# Mutations in a nanobody designed against hypoxia-inducible factor-proline dioxygenase

The starting design was a 124-residue nanobody (VHH), modelled with its CDR3 lying along a β-strand of hypoxia-inducible factor-proline dioxygenase. All structures and binding outcomes described here were computed, not measured.

Target sequence: MVACYPGNGTGYVRHVDNPNGDGRCVTCIYYLNKDWDAKVSGGILRIFPEGKAQFADIEPKFDRLLFFWSDRRNPHEVQPAYATRYAITVWYFDADERAKAKEKYLTGEKGVRVELNKPNLVNKDV

Starting nanobody: ELQLVESGGGLVQAGGSLTVSCAASGRIDNIFIMGWSRQAPGKERELVAGIVFFGGTIYADSVKGRFTISRDNAKNTLYLQMNSLKPEDTAMYYCAAVKLTDTGIILVDNMDYWGQGTQVTVSG

Predicted structure:
């Protein structure tokens, strides 16, 4: 999914992509923002790895490819951004966990969902 | 230590095809992604293609549809099949890898392990 995030001073509150076993195991983000200066434009992705006292700050720089575990190991937030921020987000699924998630709901979730204020996309390949 | 050795570079005419290979040896455990980067004279190194340990592939827009990355896990060898080659594909091609970290956070714009490179020259 390619997303365009307006630079209106909003961010994304701290969250976990897959807190409840929906099958997503790896979050992949590819950033498209040429000449991004986070000191001016903000938009830093801050990740709080489980069990670590320190966080990781990742600028949304052009041609940056980022992977992290989608579950409760990686709570993260996006700091306020003051320029339009472009990113591609892809989720990779664990086949066993995804199958269990579908059995739980009996009908299976297959749609692609796009929410302008959340980095969350349901992959149809499951 | 993980060691990466490229081979298969050479001279090829525009429109032609070439396959480069990367043999991984030594401490090959916990490799998260393997990939190919290239550097043309006077230019910065750029990611060409990558393959993640669970099989997902990534391609630069400039090579999408022309290049195919694959991996033979039994031989611990990475391949880049390059078709419809253009003069602008002329570069030193480097095999690179990143291992899993204790945080599970991986940035591929700064790979941890690099091979020596293999030269690909496209003429015509």
């Amino acid at each position: 999914m390619v997303a365009c995030y307006p630079g209106n001073g909003t961010g994304y509150v701290r969250h976990v992509d897959n807190p409840n076993g929906d099958g997503r195991c790896v979050t992949c983000i590819y950033y498209l923002n040429k000449d991004w200066d986070a000191k001016v434009s903000g938009g830093i992705l801050r990740i709080f790895p489980e069990g670590k006292a320190q966080f990781a700050d990742i600028e949304p720089k052009f041609d940056r490819l980022l992977f992290f575990w989608s579950d409760r190991r990686n709570p993260h937030e996006v700091q306020p951004a003051y320029a339009t921020r472009y990113a591609i987000t892809v989720w990779y699924f664990d086949a066993d966990e995804r199958a269990k998630a579908k059995e739980k709901y009996l009908t299976g979730e297959k749609g692609v969902r796009v929410e302008l204020n959340k980095p969350n996309l349901v992959n149809k390949d499951v | 230590e993980l060691q990466l050795v490229e081979s298969g570079g050479g001279l090829v005419q525009a429109g032609g095809s070439l396959t480069v290979s990367c043999a991984a040896s030594g401490r090959i455990d916990n490799i998260f992604i393997m990939g190919w980067s290239r550097q043309a004279p006077g230019k910065e190194r750029e990611l060409v293609a990558g393959i993640v340990f669970f099989g997902g592939t990534i391609y630069a827009d400039s090579v999408k549809g022309r290049f195919t990355i694959s991996r033979d896990n039994a031989k611990n060898t990475l391949y880049l099949q390059m078709n419809s080659l253009k003069p602008e594909d002329t570069a030193m091609y480097y095999c690179a890898a990143v291992k899993l970290t204790d945080t599970g956070i991986i940035l591929v714009d700064n790979m941890d392990y690099w091979g020596q490179g293999t030269q690909v020259t496209v003429s015509g």

Residues are numbered sequentially along each chain, not by an antibody scheme. In CDR3, the backbones of I106 and V108 were hydrogen-bonded to those of target F67 and L65, respectively. Around this pairing, binder L100 rested on target W69, T103 on P49, I105 on I47, and L107 on R64 and L66. Binder D102 and D109 formed salt bridges with target K52 and R64. From CDR1 and CDR2, F32, I33, V52 and I58 gathered around target F67, while binder F54 lay against target V26 and Y92.

## 1. T103N

Predicted affinity decreased with T103N, and the starting design remained the running best. The CDR3 threonine had rested on P49 in a target loop, whereas the mutant could not be placed reliably. Asparagine is more polar and lacks threonine's methyl group, so it may have been a poorer partner for the proline ring.

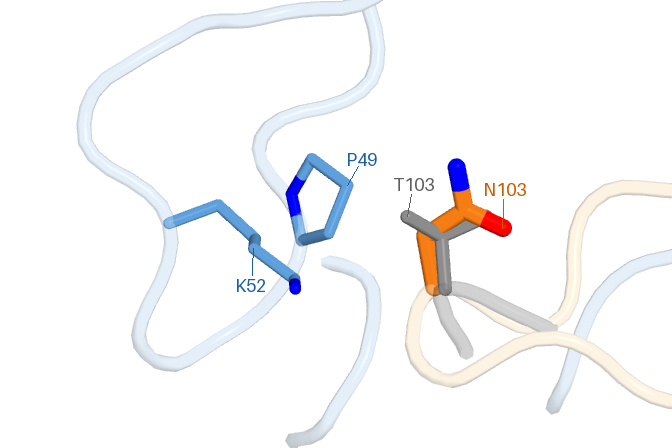
T103N beside target P49 and K52, with the old side chain in gray, the new one in orange and target residues in blue. These views use one predicted model apiece and draw its polar contacts as dashes; a bond that most other predictions lack is treated as absent in the text.

## 2. T103L

T103L was inferior to the starting design by the score and was dropped. The model settled on no dependable binding position, leaving the fate of the contact with target P49 unknown. Since both a polar and a hydrophobic replacement fell short, threonine's compact, β-branched shape may have mattered more than its polarity.

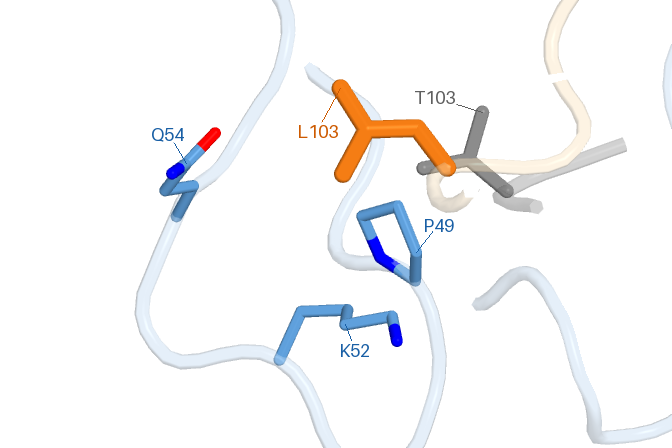
T103L with target P49, K52 and Q54.

## 3. V52L

With V52L the modelled interface improved, and this mutant became the running best. Valine at this CDR2 position had touched target F67, and the longer leucine reached both F67 and Y92. One more carbon plausibly filled the space by these aromatic rings more fully. Elsewhere, binder T103 gained a backbone hydrogen bond to target N74 and binder I58 lost contact with target F67, so the benefit may not have been entirely local.

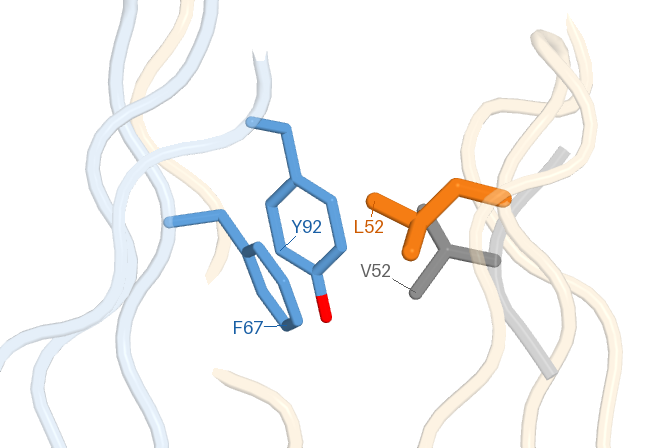
V52L with target F67 and Y92.

## 4. F54Y/V108I

The double mutant F54Y/V108I was far less likely to bind than the running best, by the model, and was discarded. Binder F54 had lain against target Y92, while binder V108 had paired with the backbone of target L65 and touched both L65 and F67. No trustworthy complex emerged for the mutant. A new hydroxyl in a hydrophobic contact or extra bulk beside the paired strands could have been responsible, but this mutant could not separate the two.

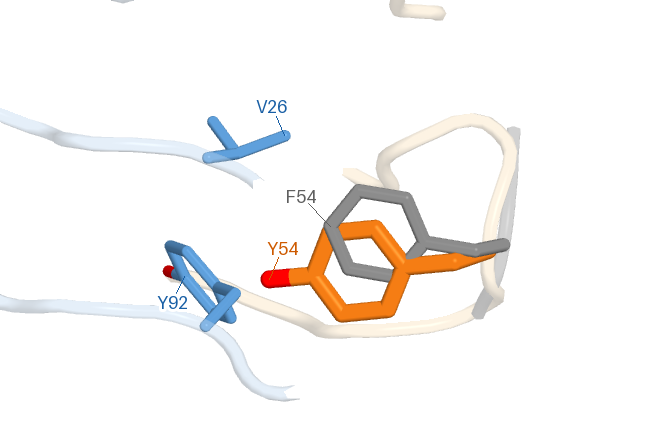
F54Y with target V26 and Y92, the mutant superimposed on the earlier design's pose.

## 5. T103S/G104L

T103S/G104L sharply decreased predicted affinity, and neither mutation was kept. Binder T103 had contacted target P49 and N74, and G104 had only grazed target F67, F68, W69 and N74. The mutant's position on the target was uncertain. Serine removes a methyl group, while leucine adds bulk and restricts the backbone where glycine had left it free. Either change might have disturbed this part of CDR3.

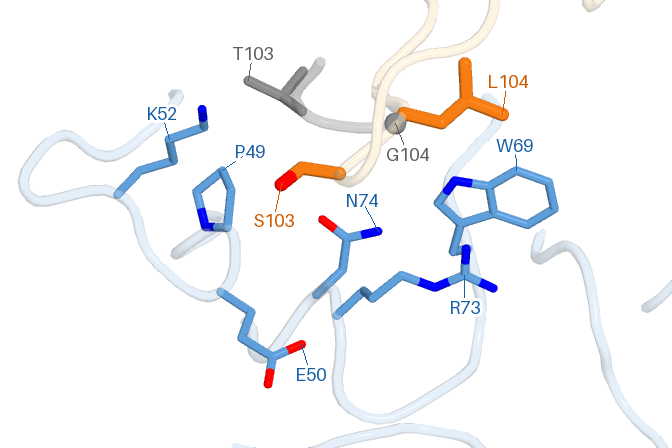
T103S/G104L with target P49, E50, K52, W69, R73 and N74.

## 6. G56A

G56A increased predicted affinity and joined V52L in the running best. The CDR2 glycine had made no consistent contact with the target, whereas alanine set its methyl group against target Y92. This probably extended the hydrophobic patch formed by CDR2, and alanine may also have made the loop less flexible.

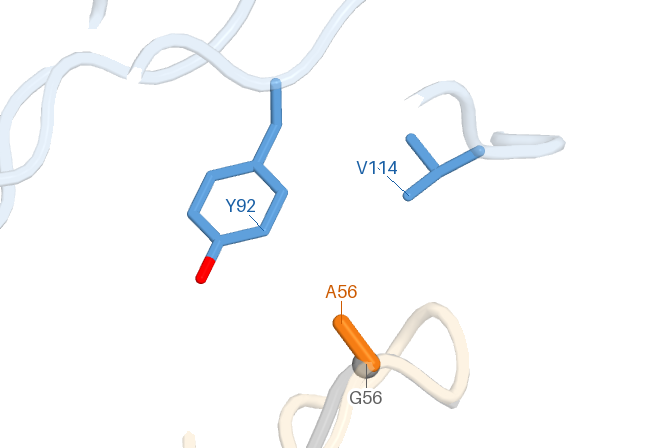
G56A with target Y92 and V114, the previous binder superimposed on the new pose.

## 7. D29S/D109K

By the score, D29S/D109K was far inferior to the running best and was set aside. D29 in CDR1 had merely brushed target N123, while D109 in CDR3 had lain against target R64 in a salt bridge. The model could not place the mutant with confidence. Repulsion between lysine and arginine is a reasonable explanation, although a contribution from D29S could not be excluded.

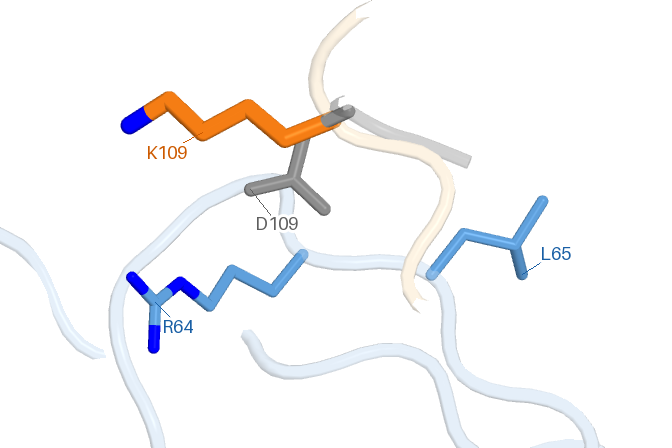
D109K with target R64 and L65.

## 8. D109Y

The modelled interface deteriorated greatly with D109Y, leaving the running best unchanged. The aspartate's salt bridge to target R64 was no longer possible, and no reliable arrangement took its place. Tyrosine can stack on arginine, but it is neutral and much larger than aspartate. This single mutation suggested that the position needed a negative charge, a less bulky side chain, or both.

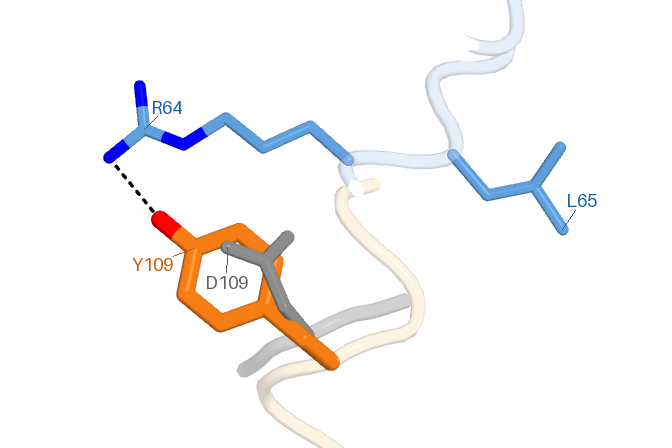
D109Y with target R64 and L65.

## 9. I105L

I105L made the nanobody less likely to bind, by the model, and was not carried forward. The CDR3 isoleucine had touched target I47, and leucine touched both target I47 and target I58, so the contacts did not explain the decline. One possibility is that β-branched isoleucine better supported the extended backbone next to the strand pairing.

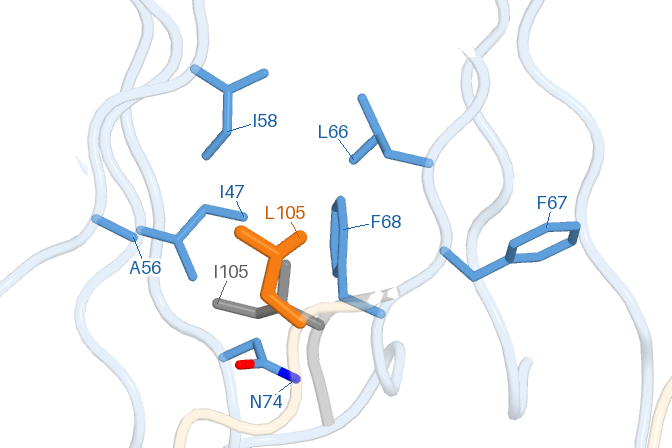
I105L with target I47, A56, I58, L66, F67, F68 and N74.

## 10. D29S/I105V

Predicted affinity decreased steeply for D29S/I105V, and the running best stood. Binder D29 had made only glancing contact with target N123, and binder I105 had sat against target I47. The mutant had no well-defined binding position. Valine keeps the β-branch but is a carbon smaller, so it may have filled the site poorly. However, D29S was never tested alone, and the loss could not be assigned to either mutation.

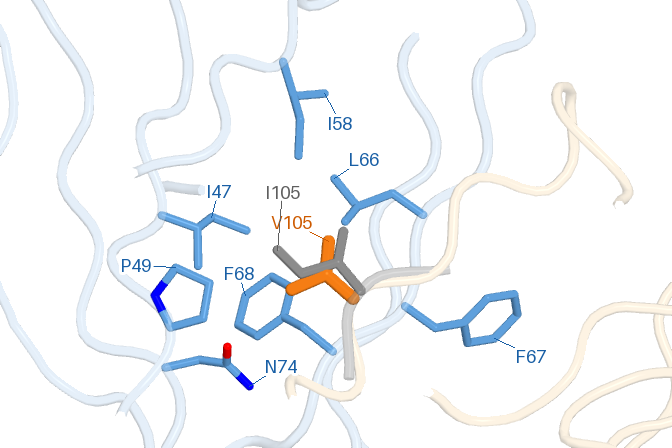
I105V with target I47, P49, I58, L66, F67, F68 and N74.

## 11. T103W

The T103W mutant was inferior by the score and was not retained. Threonine had touched target P49 and made a backbone hydrogen bond to target N74. Tryptophan kept the P49 contact and spread onto target Q54, F55 and A56, but the hydrogen bond was no longer seen. The wider footprint brought no net benefit. Together with the asparagine and leucine results, this suggested that a compact residue best suited this part of the loop.

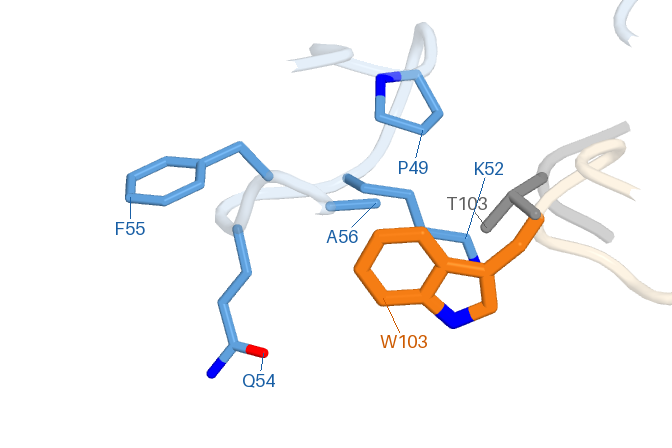
T103W with target P49, K52, Q54, F55 and A56.

## 12. F54Y

On its own, F54Y caused a large decrease in predicted affinity and was rejected. In the running best, binder F54 had nestled among target V26, Y92, V114 and L116, but the tyrosine mutant could not be positioned with any certainty. Its hydroxyl may have lacked room or a hydrogen-bond partner in these largely nonpolar surroundings. F54Y could therefore have been enough to account for mutant 4, while the effect of V108I remained unknown.

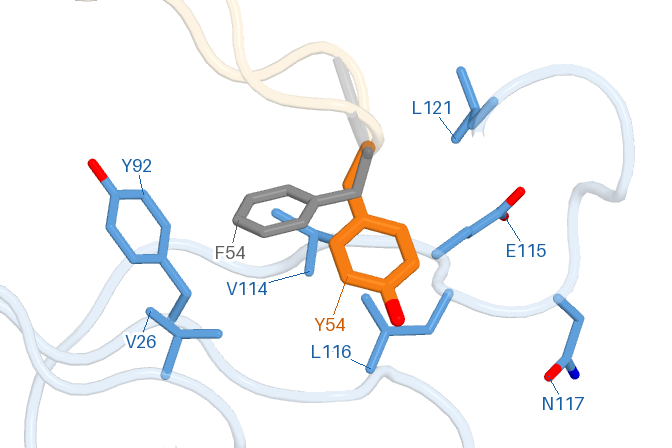
F54Y with target V26, Y92, V114, E115, L116, N117 and L121, the mutant superimposed on the earlier design's pose.

## 13. I33L/D109E

I33L/D109E improved the modelled interface, and both mutations entered the running best. I33 in CDR1 had touched target F67 in the starting design but no longer did so consistently, and leucine restored that contact. In CDR3, glutamate kept both the packing and the salt bridge that aspartate had made with target R64. The gain could have come from the leucine's fit, the longer reach of the acid, or both, since neither mutation was tested separately.

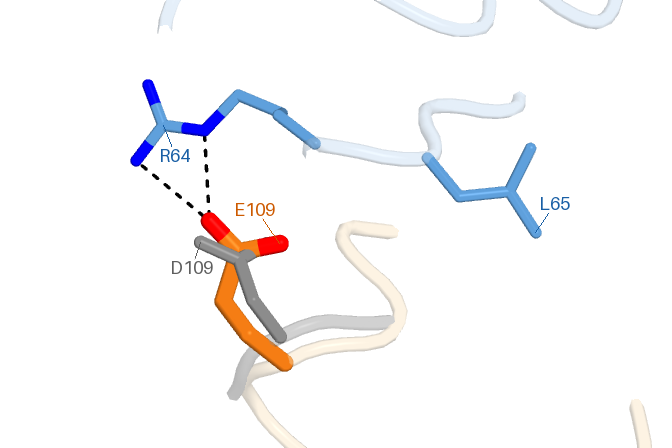
D109E with target R64 and L65.

## 14. G104N

With G104N the nanobody was much less likely to bind, by the model, so glycine was retained. It had only skimmed target F67, F68, W69 and N74. Asparagine pressed against W69, while nearby binder D102 stopped packing against target K52. A side chain here may have displaced the loop or opposed a backbone shape that glycine adopts easily. That reading also fitted mutant 5, which carried leucine at this position.

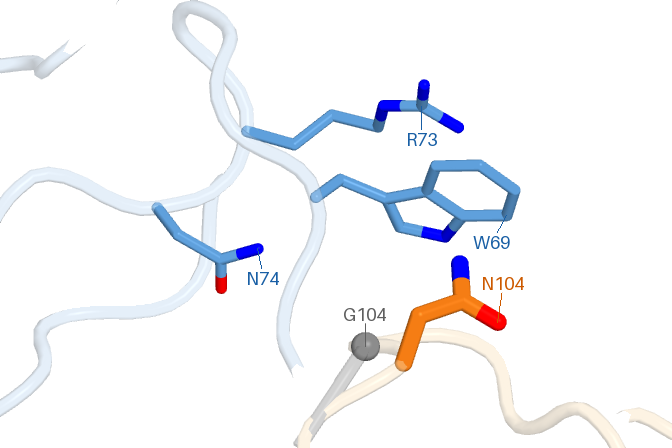
G104N with target W69, R73 and N74.

## 15. E109R

E109R made the modelled interface deteriorate severely and was not adopted. Glutamate's packing and salt bridge with target R64 gave way to a salt bridge between the new arginine and target D63. Binder T103 gained contact with target K52 and binder I105 with target P49, while binder D102 lost its packing against K52. The new ion pair apparently did not make up for the old one, in keeping with a preference for an acid opposite R64.

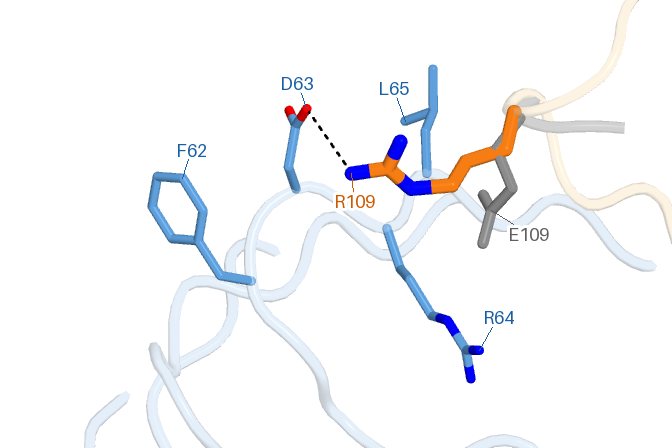
E109R with target F62, D63, R64 and L65.

## The final design

The best design overall was mutant 13, which carried I33L/V52L/G56A/D109E relative to the start. It was far superior to the starting design by the score, and its interface was predicted with moderate confidence.

Final nanobody: ELQLVESGGGLVQAGGSLTVSCAASGRIDNIFLMGWSRQAPGKERELVAGILFFGATIYADSVKGRFTISRDNAKNTLYLQMNSLKPEDTAMYYCAAVKLTDTGIILVENMDYWGQGTQVTVSG

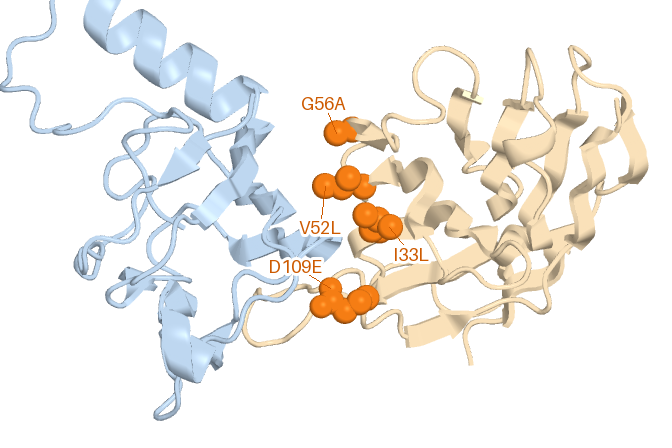
The whole final complex, with the target in pale blue, the binder in pale orange and the side chains that differ from the start as orange spheres.

## What the predictions favor against this target

The predictions favored an extended CDR3, with binder I106 and V108 paired to the backbone of target F67 and L65. Hydrophobic side chains flanked this pairing: binder L100 on target W69, I105 on I47, and L107 on R64 and L66. An acid sat at each end, with binder D102 facing target K52 and binder E109 facing target R64. Aspartate also made the latter bridge. Within the loop, threonine at 103, glycine at 104 and isoleucine at 105 were preferred among the designs compared.

In CDR1 and CDR2, the model favored nonpolar side chains fitted closely to the target's aromatic rings. Binder F32, L33 and L52 covered target F67, binder F53 met target W69, and binder F54 and A56 lay on target Y92, with F54 also reaching target V26.

The predictions argued against a hydroxyl on binder F54, a larger residue at binder position 103, a side chain at 104, and a basic or aromatic residue at 109. Extra contacts alone were a poor guide, as I105L and T103W showed. The mutations that accompanied higher predicted affinity were all small, adding or moving a single carbon while preserving charge and the strand pairing.